# Nanobody mutations against a Thaumasiovibrio YdcH family protein

A histidine, aromatic yet polar, sits amid the mostly helical binding site on this YdcH family protein from Thaumasiovibrio. Acidic residues lie to one side, aliphatic residues and arginines nearby. All structures and binding outcomes here are computed, and none comes from an assay.

Target, possibly a single domain: MLGEKHDLVTDFPHFSERIAEMRQQNADFKEMSQQYDDLDKQIRVLELNDSPISDMAFNRLKKHRAHLKDRLYHMLTH

Starting nanobody: QVQLVESGGGLVQPGRSLRLSCAASGYPVIFIYMAWYRQAPGKQRELVASIKIDGSTNYADSVKGRFTISRDNGKNTVYLQMNSLKPEDTAVYYCNVRFYDYWGQGTQVTVSS

The predicted pose of the binder on its target:
Amino acid sequence: MLGEKHDLVTDFPHFSERIAEMRQQNADFKEMSQQYDDLDKQIRVLELNDSPISDMAFNRLKKHRAHLKDRLYHMLTH
Amino acid sequence: QVQLVESGGGLVQPGRSLRLSCAASGYPVIFIYMAWYRQAPGKQRELVASIKIDGSTNYADSVKGRFTISRDNGKNTVYLQMNSLKPEDTAVYYCNVRFYDYWGQGTQVTVSS
């Protein structure tokens, strides 16, 4: 069974109001935050099920998740 | 290393169709948001179509109803079916991971009579 969704609000609880504001005001932020949440869910599924993809491909997904998180944080703080 | 190789471009007459392909290596396309972009000479690159992990799609207004993005998970390939092509669709077309900063060479589409 998958764990709880770890969306952007869960990662940055002090920014919950700012995240909601940005998702309504900025289409790229909305889609980027959605991609982050979806990718996090896929990574968690892969970890639970002994992923059939190579270690290299899995690490690239994790790096992309980290990249999205950094970009989202930057947008939240500026 | 991640490689995205675009193909399928060419010179076609207005009203005709082309199908572009994007072969991905190093990224399983079903686990990321994939997109097609285009850039005409002297213009900024613009988002044309995207496909999300759950398979849902989004399109620029200028191509809605004419272009269709899709993927084949077995080939790890993303496609752009372009119907009813117009001269204003002339551009270099790129595929990429949505919000990723590295770009391939693209494939040229020219629509001219």

Numbering is sequential along each chain, not by antibody convention. Mutations are always in the nanobody, and each design is built on and compared with the current lead, initially the starting sequence.

## Arg98Gly and Phe99Tyr

In CDR3, Arg98 forms salt bridges with target Asp28 and Glu31, while Phe99 rests against both, plus Met32, Leu68 and Arg71. Predicted binding is greatly reduced, with no reliable pose. Lost charge pairing or a poorly accommodated hydroxyl could be responsible.

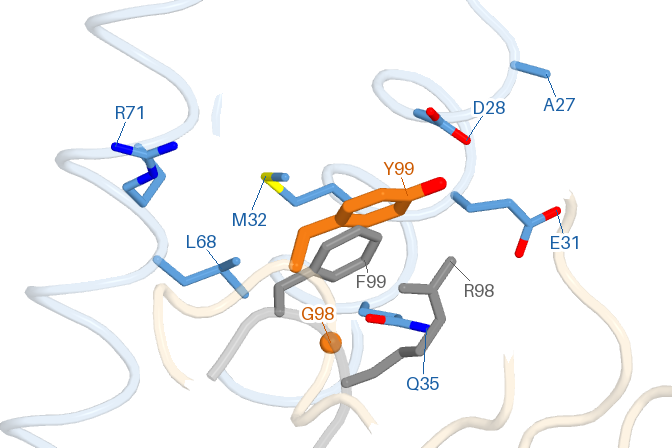
Arg98Gly and Phe99Tyr near target Asp28, Glu31 and Met32, with old side chains gray, new ones orange and target residues blue. The close-ups each come from a single predicted structure, whose polar contacts are dashed; the text follows the consensus of the predictions, so the two can differ.

## Pro28Glu and Phe31Thr

In CDR1, Pro28 touches target Ile53 and Ala57, and Phe31 meets target Gln42, Leu46 and Leu61. The modelled interface deteriorates. No clear placement emerges, but polar replacements probably suit this largely hydrophobic patch poorly.

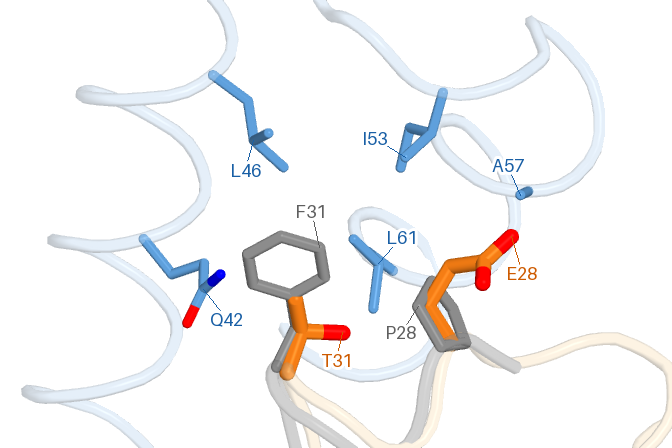
Pro28Glu and Phe31Thr beside target Leu46, Ile53 and Leu61.

## Phe31Tyr, Ile53Leu and Arg98Gly

Phe31 covers the target's leucines, CDR2 Ile53 contacts target Asp38 and Gln42, and Arg98 pairs with the acids. The combination is expected to reduce affinity sharply. The pose is uncertain, and Arg98Gly, shared with the first design, is the natural suspect.

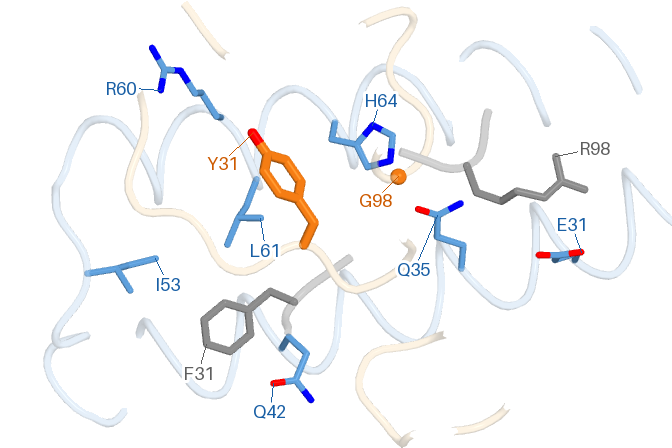
Phe31Tyr and Arg98Gly overlaid on the lead's pose, near target Glu31, Gln42 and Leu61.

## Gly26Asn, Phe31Glu and Tyr100Gln

Gly26 hydrogen-bonds through its backbone to target Arg60, Phe31 lies on the leucines, and Tyr100 grazes target His64. Predicted binding is much reduced, leaving the geometry unresolved. Burying a carboxylate against leucines is a plausible cost.

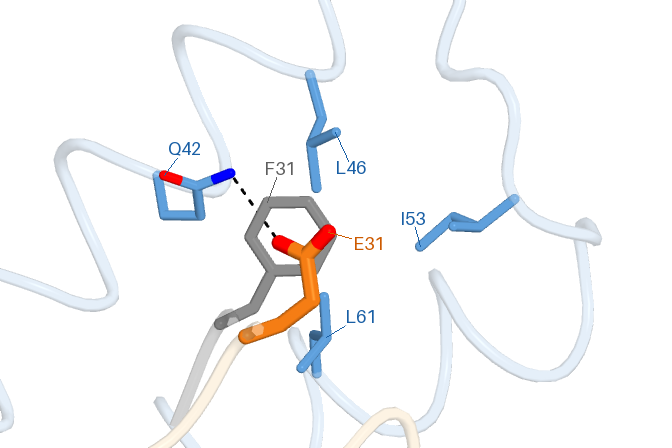
Phe31Glu near target Gln42, Leu46 and Leu61.

## Phe31Tyr and Arg98Lys

Phe31 sits against target Gln42, Leu46 and Leu61; Arg98 bridges to target Asp28 and Glu31, its backbone bonding to Gln35. Predicted binding is essentially unchanged, and the lead stays.

Tyr31 keeps the same neighbours, while Lys98 retains the Glu31 and Gln35 interactions but loses Asp28. A ring and a positive charge appear sufficient at these respective positions.

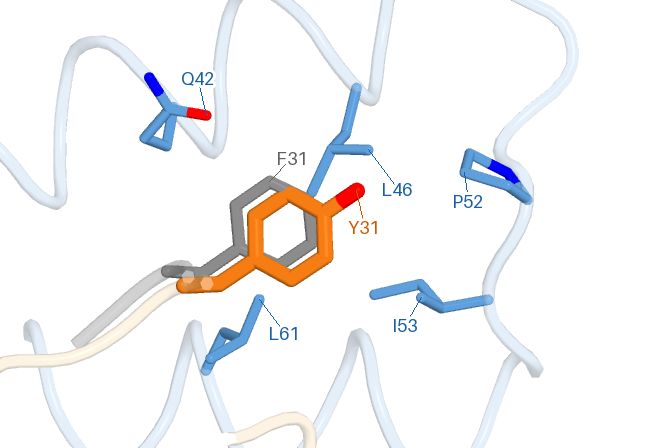
Phe31Tyr beside target Gln42, Leu46 and Leu61.

## Gly26Tyr, Ile32Gln and Tyr33Gln

Gly26 bonds to target Arg60, and Ile32 brushes target Leu39, Leu61 and His64. Tyr33 lies along target Glu31, Gln34 and Gln35 and hydrogen-bonds to Asp38. These mutations are expected to reduce affinity. No dependable pose results; the glutamines may offer too little nonpolar surface.

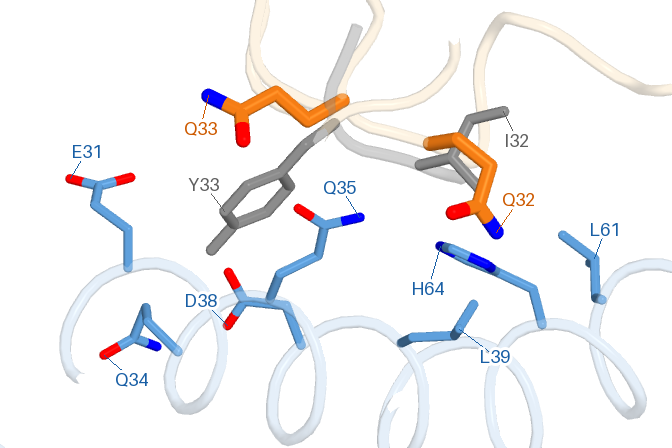
Ile32Gln and Tyr33Gln near target Gln35, Asp38 and Leu61.

## Ser50Thr, Phe99Leu and Tyr100Gly

Ser50 and Tyr100 lightly touch target Glu31 and His64 respectively, while Phe99 nestles by target Met32 and Leu68. The modelled interface deteriorates and its arrangement becomes unclear. Removing both rings may leave CDR3 underpacked and too flexible.

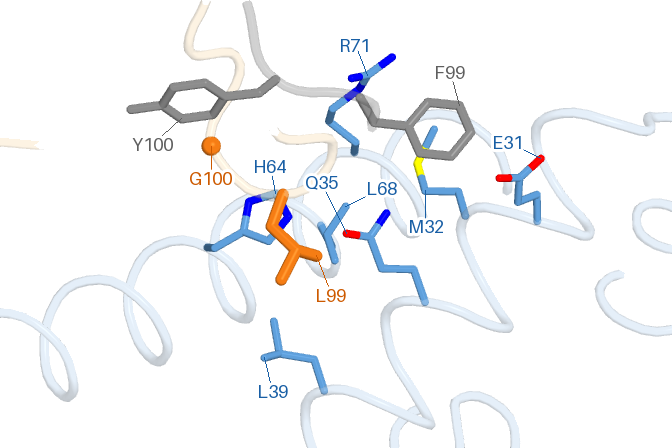
Phe99Leu and Tyr100Gly overlaid on the lead's pose, near target Met32, His64 and Leu68.

## Phe31Leu, Ile53Phe and Arg98Phe

Phe31 and nanobody Ile53 both contact target Gln42, and Arg98 faces the acids. A large reduction in affinity is expected. The complex is poorly defined, though phenylalanine's inability to form salt bridges is a likely factor.

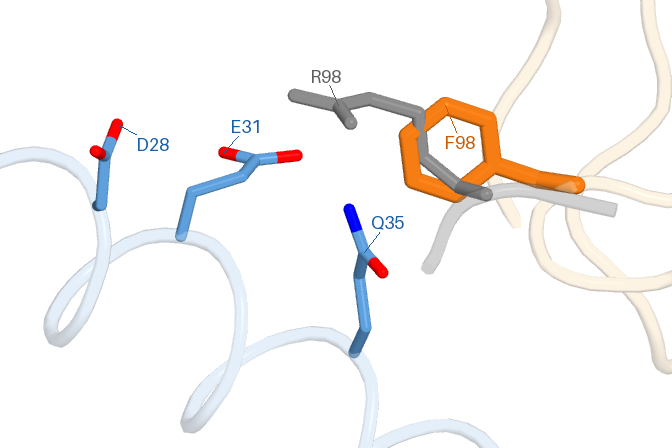
Arg98Phe near target Asp28, Glu31 and Gln35.

## Gly26Tyr, Phe31Tyr and Ile32Phe

Gly26 offers only backbone to target Arg60, Phe31 covers the leucines, and Ile32 just reaches target Leu39, Leu61 and His64. The modelled interface improves greatly, and this design becomes the current lead.

Tyr26 lies against target Met56 and Arg60, Tyr31 preserves the earlier contacts, and Phe32 settles against target Arg60, Leu61 and His64. The larger side chains at 26 and 32 probably fill unused space, though neither is isolated. Gly26Tyr also appeared in the weaker glutamine design, so it does not guarantee a gain.

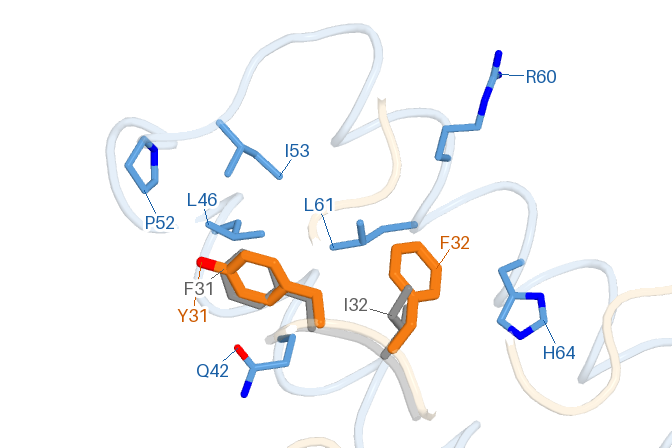
Phe31Tyr and Ile32Phe near target Leu46, Arg60, Leu61 and His64.

## Pro28Tyr and Arg98His

In the new lead, Pro28 touches target Ala57 and Leu61, and Arg98 still pairs with the acids. Predicted binding is strongly reduced, without a settled pose. Histidine is shorter and mostly neutral, and losing proline may loosen CDR1.

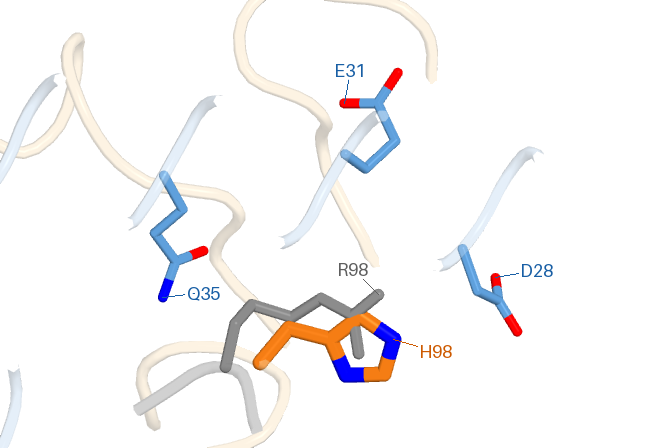
Arg98His near target Asp28, Glu31 and Gln35.

## Tyr33Lys and Ile53Val

Tyr33 hydrogen-bonds to target Asp38, which nanobody Ile53 also touches. The modelled interface deteriorates severely, and placement is unreliable. Despite the nearby acids, lysine may be a poor substitute for a flat ring with a hydroxyl.

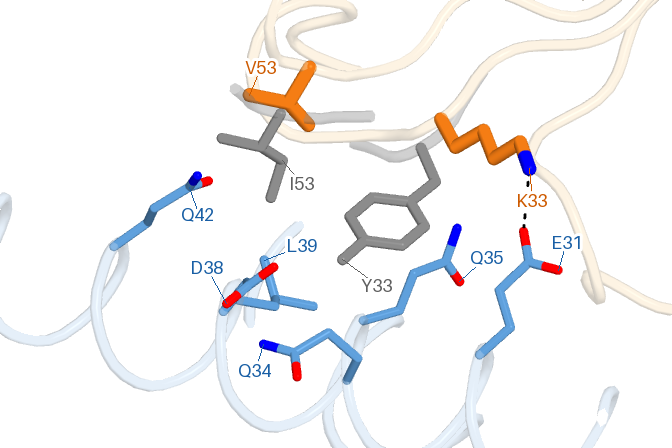
Tyr33Lys and Ile53Val near target Glu31, Gln35 and Asp38.

## Phe32Leu, Arg98Phe and Phe99Tyr

Phe32 rests on target Arg60, Leu61 and His64, while Arg98 and Phe99 both engage target Asp28 and Glu31. Affinity is expected to be far lower. With no trustworthy pose, the missing charge is only one candidate, alongside altered packing.

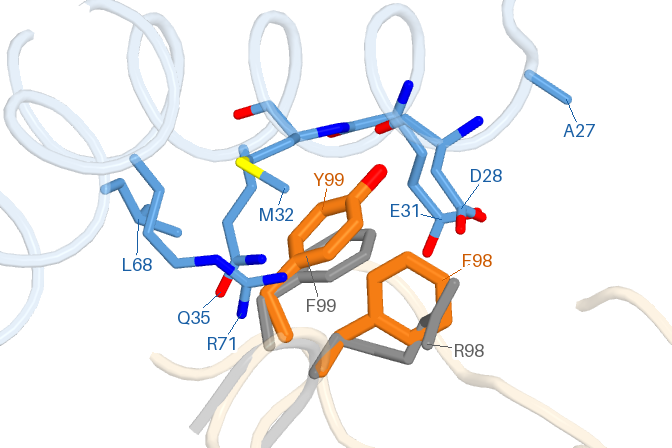
Arg98Phe and Phe99Tyr overlaid on the lead's pose, near target Asp28, Glu31 and Met32.

## Tyr31Glu, Phe32Tyr and Ile53Val

Tyr31 and Phe32 share target Leu61, and nanobody Ile53 meets target Asp38. Predicted binding is heavily reduced. The orientation is undetermined, but glutamate at 31 again accompanies a large loss, suggesting that the leucines disfavor charge.

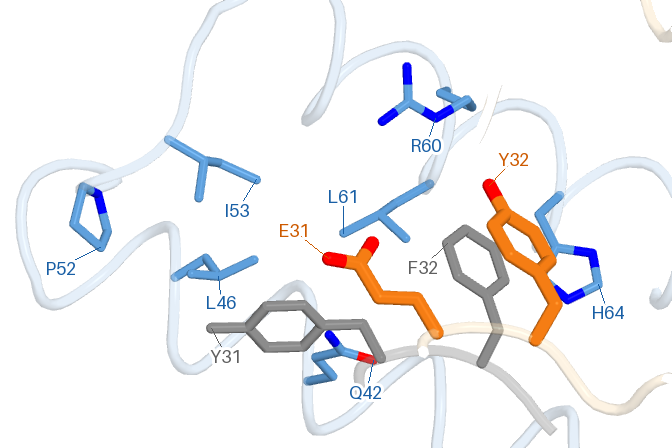
Tyr31Glu and Phe32Tyr near target Leu46, Leu61 and His64.

## Pro28Leu, Ser50Asn and Phe99Val

Pro28 contacts target Ala57 and Leu61, Ser50 has no steady partner, and Phe99 adjoins target Met32. The modelled interface deteriorates markedly, yielding no firm pose. Valine may be too small to replace the ring, and proline's rigidity is also lost.

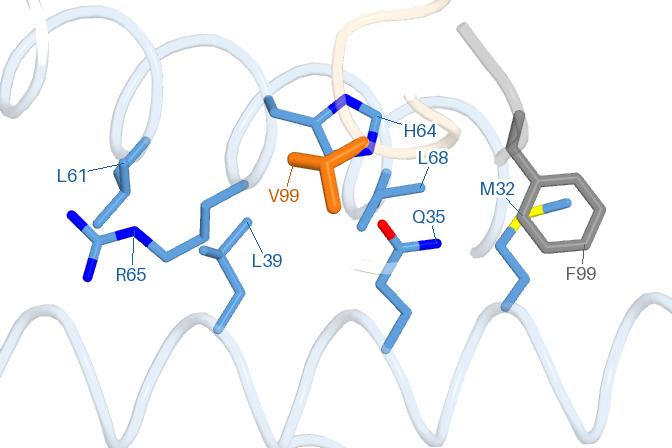
Phe99Val overlaid on the lead's pose, near target Met32, Gln35 and Leu68.

## Pro28Ile, Val97Ser and Arg98Tyr

Pro28 lies by target Ala57, Val97 against target His64, and Arg98 by the acids. The set is expected to reduce affinity steeply. Its contacts cannot be assigned, but the result fits the earlier losses whenever position 98 is uncharged.

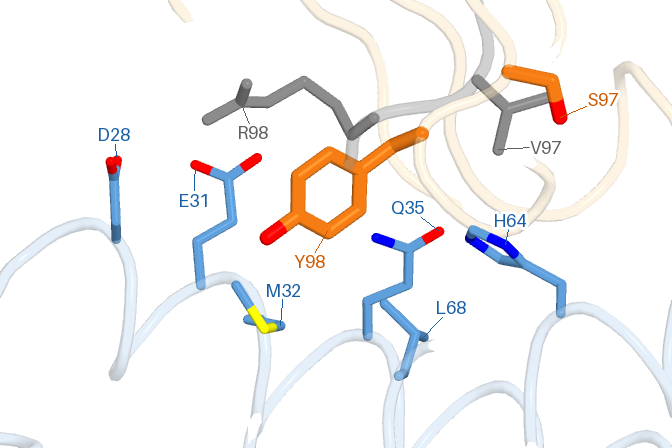
Val97Ser and Arg98Tyr overlaid on the lead's pose, near target Asp28, Glu31 and His64.

## Tyr26Phe, Ile53Thr and Phe99Lys

Tyr26 covers target Met56 and Arg60, and nanobody Ile53 touches target Asp38. Phe99 sits by target Met32, its backbone bonding to His67 and Arg71. Predicted binding is greatly reduced and the pose doubtful. Lysine near Met32 and Arg71 may sacrifice packing and add repulsion.

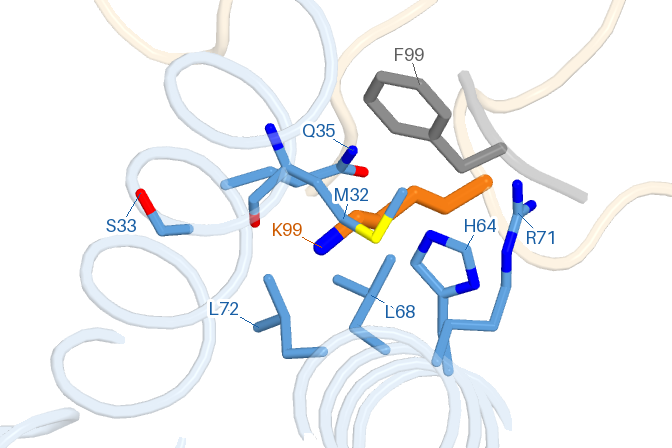
Phe99Lys overlaid on the lead's pose, near target Met32, Leu68 and Arg71.

## Tyr26Leu and Val97Ile

Tyr26 leans on target Met56 and Arg60, and Val97 on target His64. The pair is expected to enhance affinity and is carried forward as the current lead.

Both replacements keep their partners. Pro28 regains target Ile53, while Phe32 loses target Arg60. Position 26 apparently needs no ring, and isoleucine's extra carbon may fit His64 more snugly, but the contacts do not reveal which mutation helps.

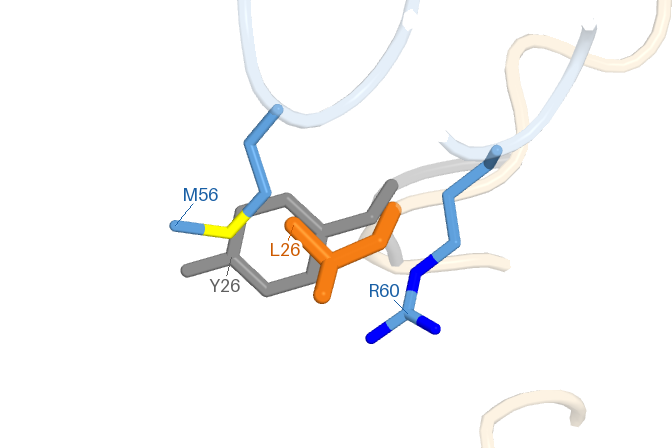
Tyr26Leu beside target Met56 and Arg60.

## Tyr33Leu and Tyr100Val

Tyr33 spans target Glu31, Gln34, Gln35 and Asp38, hydrogen-bonding to Asp38 and the Gln34 backbone. Tyr100 rests on target His64. The modelled interface deteriorates sharply.

Leu33 keeps only Glu31 and Gln35, and Val100 skims target His64, His67 and Arg71. Lys52 and the Arg98 backbone lose their hydrogen bonds to target Gln34 and Gln35 respectively, and Asp101 loses its salt bridge to target Arg71. The tyrosines, singly or together, probably support this wider polar network.

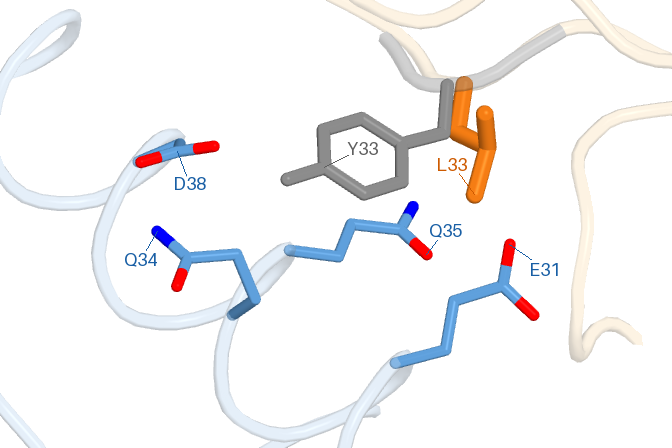
Tyr33Leu near target Glu31, Gln34, Gln35 and Asp38.

## The final design

The best design carries Gly26Leu, Phe31Tyr, Ile32Phe and Val97Ile. Its predicted binding is much improved over the start, with moderate confidence in the modelled interface.

Final nanobody: QVQLVESGGGLVQPGRSLRLSCAASLYPVIYFYMAWYRQAPGKQRELVASIKIDGSTNYADSVKGRFTISRDNGKNTVYLQMNSLKPEDTAVYYCNIRFYDYWGQGTQVTVSS

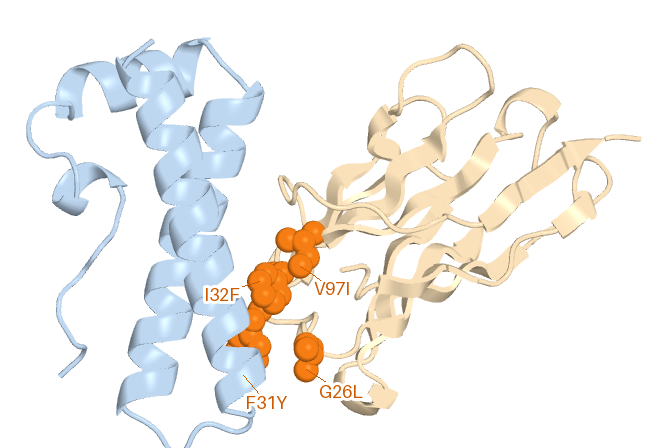
The final complex, with the target pale blue, the nanobody pale orange and the changed side chains as orange spheres.

## What this target wants

The predictions favor generous hydrophobic coverage from the nanobody: leucine at 26 against target Met56 and Arg60, an aromatic at 31 over target Leu46 and Leu61, and phenylalanine at 32 and isoleucine at 97 around target His64.

On the acidic side, they favor arginine or lysine at 98 for target Glu31, Tyr33 for target Gln34 and Asp38, and Phe99 beside target Met32. Nanobody Lys52 and Asp101 add polar links, and Pro28, Ile53 and Tyr100 appear worth keeping.

The predictions disfavor an uncharged residue at 98, an acid at 31, and replacing the rings at 33 or 99. Because every design combines mutations, these preferences remain inferences.